Biochemist: An aspartate in a loop, flanked in the chain by a glycine and an asparagine, marks our site on UPF0235 protein CO073_04015 from the Parcubacteria group. The binder is an antibody Fv, numbered sequentially along each chain.

The target reads: MPKKIIEIKVIPRSKENKVIEEGDNKLKVKLTAPPVDNKANFALVDILAEHYQVRRGQIAIISGVKDRNKKVQIEL

The starting Fv reads: VH: QVQLKQSDAELVKPGASVKISCKASGYKLTSFKMHWVKQKPEQGLDWIGYINIDDGDTKYNEKFKDKVTLTADKSSSTASMHLNSLTSEDSAVYFCKRRYFFVTYWGQGTTLTVSS VL: DILMTQSHKFMSTSVGDRVSITCKASQDIDDALAWYQQKPGRSPKVLIYSATYRHTGVPDRFTGSGSGTDFTLTISNVQSEDLTDYFCQQSYNASQTFGVGTKLELK

Structure prediction before any mutation:
Amino acid sequence: MPKKIIEIKVIPRSKENKVIEEGDNKLKVKLTAPPVDNKANFALVDILAEHYQVRRGQIAIISGVKDRNKKVQIEL
Amino acid sequence: QVQLKQSDAELVKPGASVKISCKASGYKLTSFKMHWVKQKPEQGLDWIGYINIDDGDTKYNEKFKDKVTLTADKSSSTASMHLNSLTSEDSAVYFCKRRYFFVTYWGQGTTLTVSS
Amino acid sequence: DILMTQSHKFMSTSVGDRVSITCKASQDIDDALAWYQQKPGRSPKVLIYSATYRHTGVPDRFTGSGSGTDFTLTISNVQSEDLTDYFCQQSYNASQTFGVGTKLELK
Repeated sequence: MPKKIIEIKVIPRSKENKVIEEGDNKLKVKLTAPPVDNKANFALVDILAEHYQVRRGQIAIISGVKDRNKKVQIEL
Repeated sequence: QVQLKQSDAELVKPGASVKISCKASGYKLTSFKMHWVKQKPEQGLDWIGYINIDDGDTKYNEKFKDKVTLTADKSSSTASMHLNSLTSEDSAVYFCKRRYFFVTYWGQGTTLTVSS
Repeated sequence: DILMTQSHKFMSTSVGDRVSITCKASQDIDDALAWYQQKPGRSPKVLIYSATYRHTGVPDRFTGSGSGTDFTLTISNVQSEDLTDYFCQQSYNASQTFGVGTKLELK
């Protein structure tokens, strides 16, 4: 199973959800969700699942769970 | 699904200006960079630059900085490339291109011919 | 800038053969490499993305390999329709660059 690691910079409390490609394996993600509890992380996983056309279970935040700079693994 | 539709071929005189457009259809969720590429016959591909459709952010290859201006209309998801002071060296096929997933999609190309 | 070098502008082969086209990056680009096929008068068509993944609908005879700086597109059992241009492209950063291309010709 191929696995890709994507570097994500999260911008919470944005006016809209947006995925901004910075390079093949680098994204900036704007989230409307507040950065409280795990709401931003759940929203991030939902948005990445739609962006990459994969299921939520194929996405795991592997570092930076409480940080705006995250590494996310996507199982393809 | 992602589609990129470019404007028709252009035949123009030296010294004129031209606008080549590229209309994207696809996800509203994704802010994306529209890249532009030049291809002359029997030569490689030259990256011209990009424009972010959502916020208008641009970056230019230094080689094209004084030749090209990139613009975008967010409401129509259309990027445009303006070439000024045309010479025969500008005759080429120009492509817009965009990444979706891990794959890059290309417009069909717009042939620009600069001739007396 | 990240330079992409394809050392052979032309390569000769025969139908049924196996051929390998190479691309070298001037710095480590991880797997951020795509291979394209381009027929005369057409826009480029993606064959391989992320260095090794075949795009939907691309025949299995096309295989991508490599990571870092050295990348290879291998075509097994070359068909007559494969006798055209191939080039690589890095997308490690926003300033994209291309190999000059390799034209595959009949021996």

Structural biologist: Every structure and binding effect here is computed, not measured. That aspartate, target Asp24, meets heavy-chain Arg99 and light-chain Ala32 and Ser91.

Biochemist: Does heavy-chain Thr30Ile with light-chain Asp31Gln raise, lower or preserve binding?

Structural biologist: It lowers predicted binding, and the mutant cannot be placed reliably. Heavy-chain Thr30 only grazes the target, whereas light-chain Asp31 forms a salt bridge with target Lys4 and a hydrogen bond to Asn25. Losing that charge may cost more than easing its repulsion from target Asp24 gains.

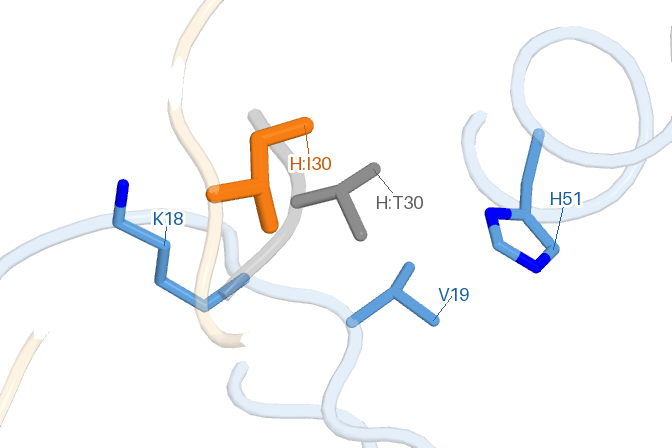
Heavy-chain Thr30Ile is overlaid on the earlier pose, with the old side chain gray, the new one orange, and target Lys18, Val19 and His51 blue. Each close-up shows one of several predicted models, with close polar atoms joined by dashes; the text counts only contacts that most of the models share.

Biochemist: Do heavy-chain Ser31Thr and Phe102Tyr with light-chain Ala32Lys weaken binding?

Structural biologist: Yes, they are predicted to, and no dependable pose emerges. Heavy-chain Ser31 pairs backbones with target Val19, while heavy-chain Phe102 nestles against target Lys4, Ile6, Tyr52 and Leu76. A hydroxyl may suit that greasy patch poorly, or lysine may crowd target Asp24 where alanine fits.

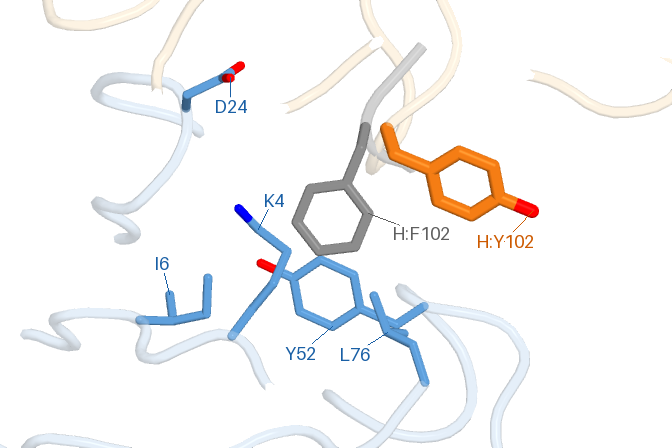
Heavy-chain Phe102Tyr is overlaid on the earlier pose beside target Lys4, Ile6, Tyr52 and Leu76.

Biochemist: Does heavy-chain Leu29Phe with Tyr100Lys match, exceed or fall short of the incumbent, our best design so far?

Structural biologist: It roughly matches its predicted binding, so the start stays. Heavy-chain position 29 loses its packing against target Asn17 and Glu50, and position 100 brushes target Glu21 instead of Gln53. New packing by heavy-chain Phe32 and Asp54 may offset the losses.

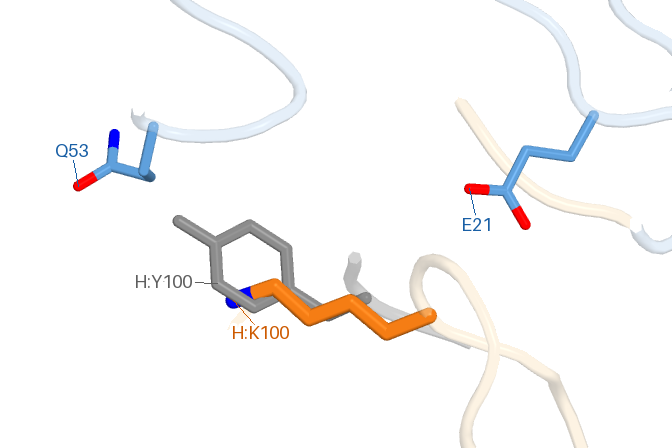
Heavy-chain Tyr100Lys appears with target Glu21 and Gln53.

Biochemist: Is heavy-chain Tyr27Gln with light-chain Asp31Tyr affinity-enhancing, affinity-reducing or neutral?

Structural biologist: Neutral, as modelled, and not kept. The heavy-chain mutation loses a hydrogen bond to target Gln53, and the light-chain one loses the links to target Lys4 and Asn25. The Fv shifts, trading much of the packing of heavy-chain Phe102 for contacts through heavy-chain Leu29 and Thr30.

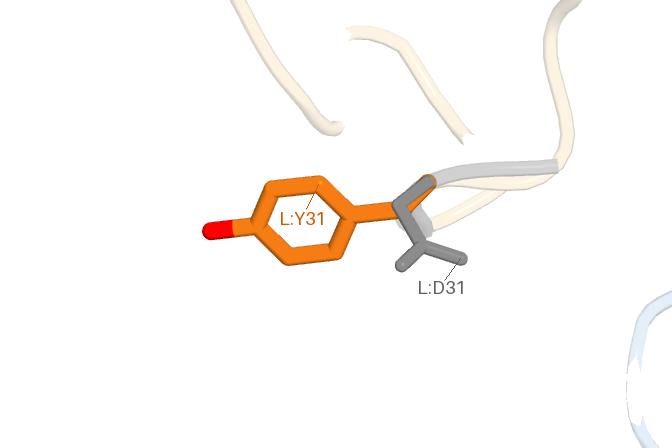
Light-chain Asp31Tyr is shown with the old binder laid onto the new pose.

Biochemist: Tell me if heavy-chain Leu29Tyr, Phe101Leu and Phe102Tyr compromise binding.

Structural biologist: Yes, predicted binding is compromised, and the pose is uncertain. In the incumbent, both phenylalanines lean on target Tyr52. Removing one ring and making the other more polar may spoil that fit.

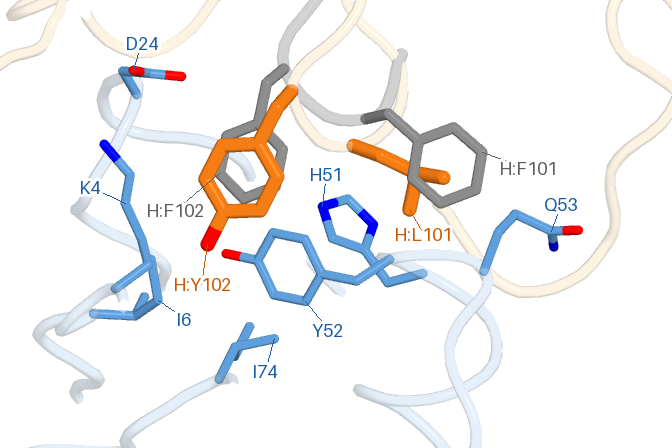
Heavy-chain Phe102Tyr and Phe101Leu appear with target Ile6, Tyr52 and Gln53.

Biochemist: Which way do heavy-chain Tyr27Asp and Arg99Trp move binding, if at all?

Structural biologist: Downward, by prediction, with no trustworthy placement. Heavy-chain Arg99, in CDR-H3, pairs with the charge of target Asp24 and hydrogen-bonds to that loop's backbone. Bulky, neutral tryptophan cannot supply a salt bridge, though losing the tyrosine that reaches target Gln53 may also count.

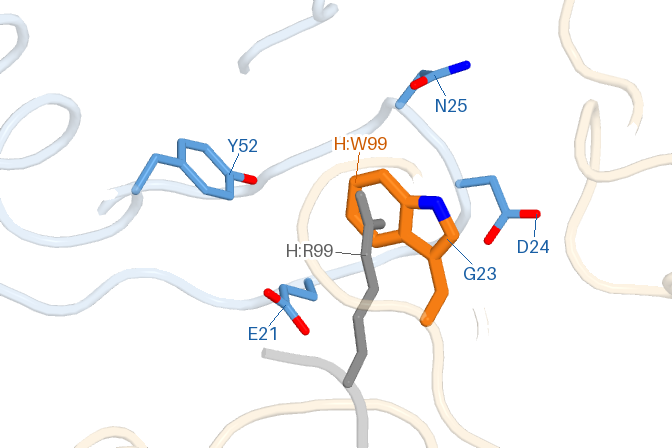
Heavy-chain Arg99Trp appears with target Glu21, Gly23 and Asp24.

Biochemist: Does heavy-chain Asn52Trp with light-chain Ala32Tyr weaken binding?

Structural biologist: Yes, in the prediction, which leaves the pose unsettled. The asparagine has no stable target contact, and the alanine lies against target Asp24. Either large ring might lack room.

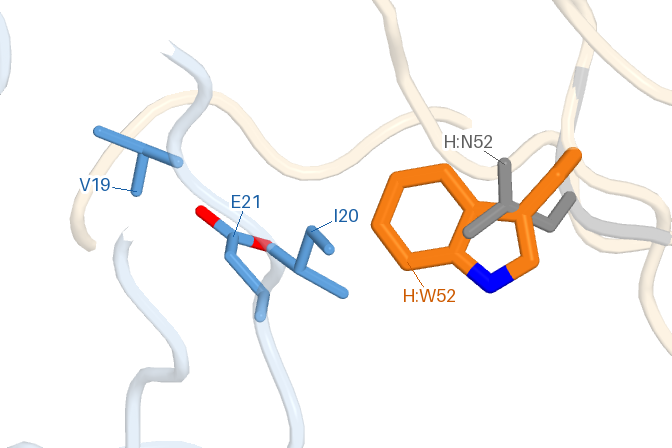
Heavy-chain Asn52Trp is overlaid on the earlier pose near target Val19, Ile20 and Glu21.

Biochemist: How does heavy-chain Phe102Glu with light-chain Ser50Tyr compare with the incumbent?

Structural biologist: Its computed binding falls short, without a reliable pose. Glutamate would bring charge against hydrophobic target Ile6 and Leu76, while tyrosine replaces a small hydrogen-bonding partner of target Lys4. Either could hurt.

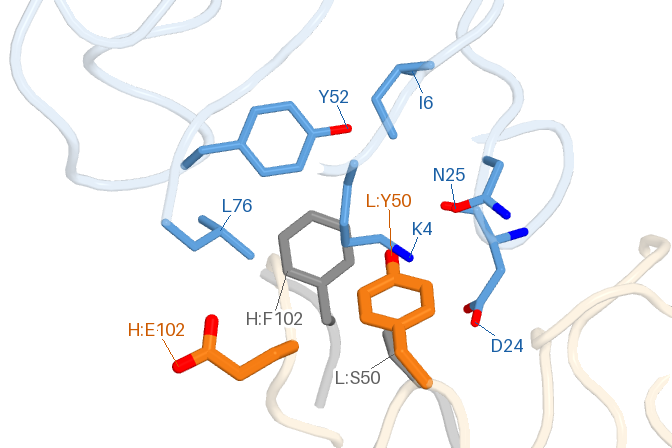
Heavy-chain Phe102Glu and light-chain Ser50Tyr are overlaid on the earlier pose near target Lys4, Ile6 and Leu76.

Biochemist: Classify the mutant combining heavy-chain Ser31Lys with light-chain Tyr53Glu and Tyr92Ser.

Structural biologist: Affinity-reducing, as computed, and its placement is unclear. The new lysine could repel target Lys18, and glutamate removes a ring resting on target Pro2 and Lys4. Light-chain Tyr92 has little contact to lose. The start remains the incumbent.

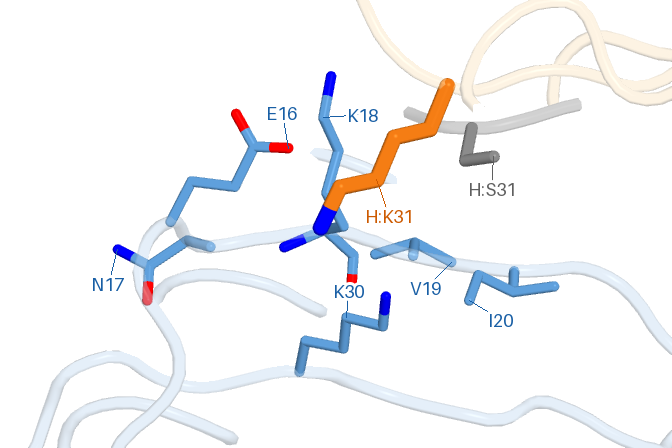
Heavy-chain Ser31Lys is overlaid on the earlier pose near target Asn17, Lys18 and Val19.

Biochemist: Is binding compromised by heavy-chain Asn52Ser with light-chain Ala32Thr?

Structural biologist: No, predicted binding strengthens, and this mutant becomes the incumbent. Threonine keeps alanine's contact with target Asp24 and also reaches Asn25, suggesting that modest growth fits here. Heavy-chain position 52 still lacks a steady partner, but heavy-chain Asp54 gains a salt bridge to target Lys18, so either mutation may contribute.

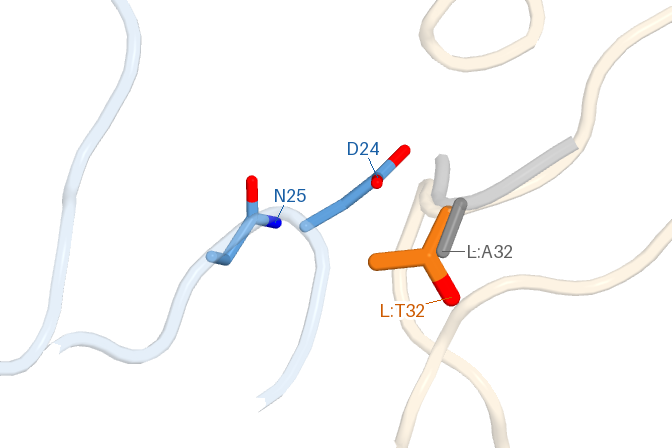
Light-chain Ala32Thr appears with target Asp24 and Asn25.

Biochemist: Does heavy-chain Arg99Lys with light-chain Ala94Val raise, lower or preserve binding?

Structural biologist: It raises predicted binding, and both are carried forward. Lysine keeps the salt bridge to target Asp24, though here it loses arginine's links to target Glu21 and the loop backbone. Valine packs against target Glu22, replacing a backbone hydrogen bond, and light-chain Tyr53 gains one to the backbone of target Lys3. These exchanges don't clearly explain the gain.

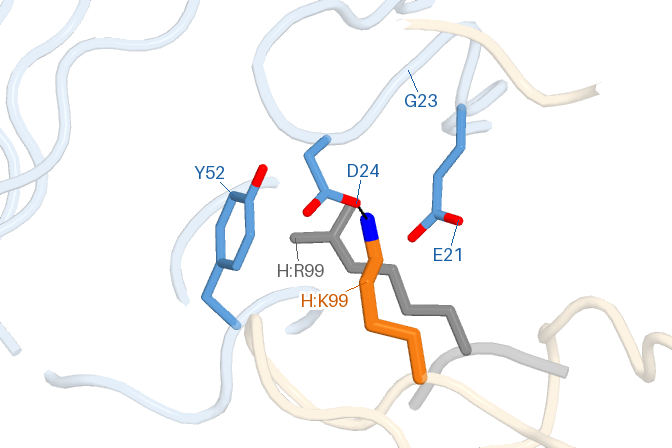
Heavy-chain Arg99Lys appears with target Glu21, Gly23 and Asp24.

Biochemist: Do heavy-chain Leu29Phe and Tyr100Phe weaken binding?

Structural biologist: Yes, the prediction is weaker, so the incumbent stands. Heavy-chain position 29 loses only glancing contacts with target Glu50, His51 and Gln53, and either ring at position 100 rests on target Gln53. The contacts leave the drop unexplained.

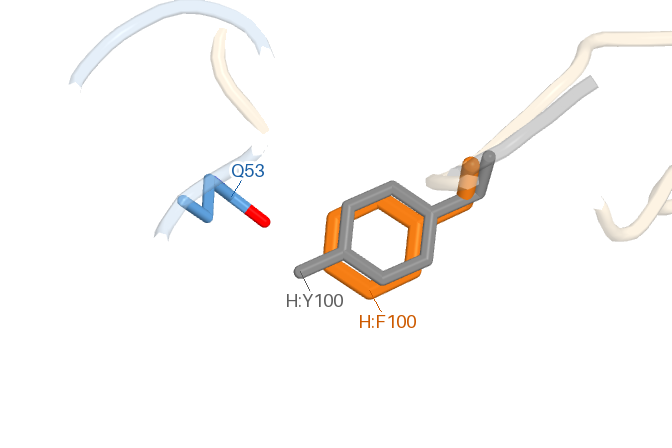
Heavy-chain Tyr100Phe appears with target Gln53.

Biochemist: Does heavy-chain Asp54Ser with Tyr100Phe retain, exceed or fall short of the incumbent's binding?

Structural biologist: It is expected to retain it, and is not adopted. Serine, like the incumbent's aspartate, only skims target Lys18. The ring still meets target Gln53, so its hydroxyl seems dispensable for that contact.

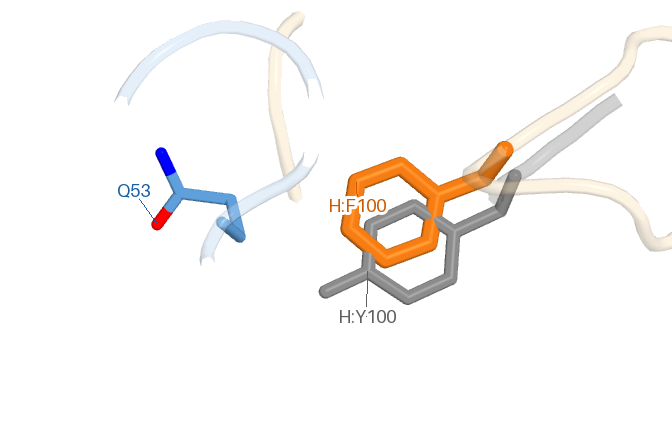
Heavy-chain Tyr100Phe is shown beside target Gln53.

Biochemist: How would you classify heavy-chain Tyr100Phe and Phe101Arg with light-chain Tyr53Phe?

Structural biologist: Affinity-enhancing, by prediction, and all three are kept. Heavy-chain Arg101 lies along target Tyr52 and Gln53 and hydrogen-bonds to their backbone, which a phenylalanine side chain cannot do. Heavy-chain Phe100 now touches both as well. Light-chain Phe53 gives up the bond to target Lys3 but covers Pro2 and Lys4. The arginine's bonds plausibly help, though no mutant isolates them.

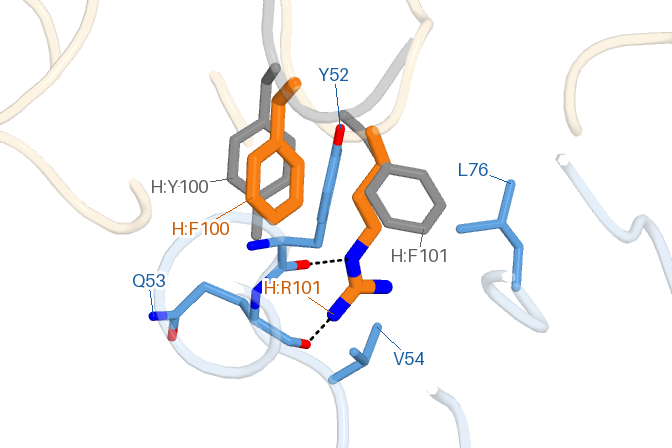
Heavy-chain Phe101Arg and Tyr100Phe appear with target Tyr52 and Gln53.

Biochemist: Tell me if heavy-chain Arg101Ser and Phe102Thr with light-chain Thr32His compromise binding.

Structural biologist: Yes, predicted binding is severely compromised, and none is kept. Serine loses arginine's bonds to the backbone of target Tyr52 and Gln53. Of the broad patch under heavy-chain Phe102, threonine keeps only target Tyr52. Histidine hydrogen-bonds to target Asp24, but the Fv shifts and salt bridges to target Lys18 and Glu21 disappear. Shrinking both CDR-H3 side chains probably removes an anchor.

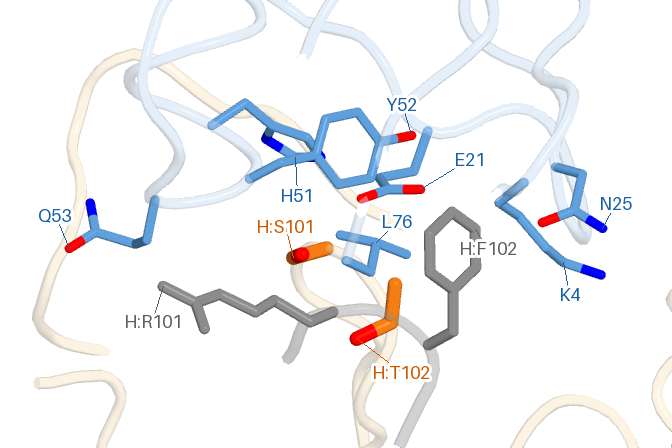
Heavy-chain Phe102Thr and Arg101Ser appear with target Glu21, His51, Tyr52 and Gln53.

Biochemist: Which design is best overall?

Structural biologist: The one with heavy-chain Asn52Ser, Arg99Lys, Tyr100Phe and Phe101Arg, plus light-chain Ala32Thr, Tyr53Phe and Ala94Val. It is predicted to bind far better than the start, with a confidently modelled interface.

It reads: VH: QVQLKQSDAELVKPGASVKISCKASGYKLTSFKMHWVKQKPEQGLDWIGYISIDDGDTKYNEKFKDKVTLTADKSSSTASMHLNSLTSEDSAVYFCKRKFRFVTYWGQGTTLTVSS VL: DILMTQSHKFMSTSVGDRVSITCKASQDIDDTLAWYQQKPGRSPKVLIYSATFRHTGVPDRFTGSGSGTDFTLTISNVQSEDLTDYFCQQSYNVSQTFGVGTKLELK

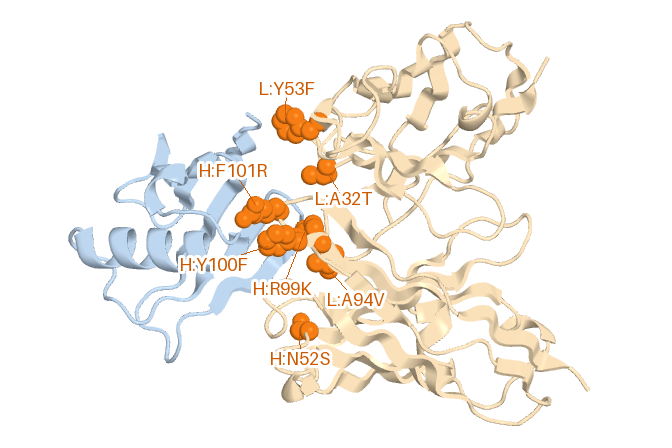
The final complex shows the target in pale blue, the binder in pale orange and the mutated side chains as orange spheres.

Biochemist: So what does this target want?

Structural biologist: The predictions favor a positive charge at heavy-chain 99, where lysine bridges target Glu21 and Asp24 in the final model, with compact, polar light-chain Thr32 and Ser91 around that aspartate. They favor phenylalanine at heavy-chain 102 for the hydrophobic patch, and a ring at heavy-chain 100 beside arginine at 101 for target Tyr52 and Gln53. Light-chain Asp31, Ser50 and Phe53 offer target Lys4 charge, a hydrogen bond and packing. Heavy-chain Asp55 pairs with target Lys18, and light-chain Val94 rests on target Glu22.

They disfavor polar replacements at heavy-chain 102, tryptophan at heavy-chain 99 and large side chains at light-chain 32, although each warning comes from mutants carrying other mutations too.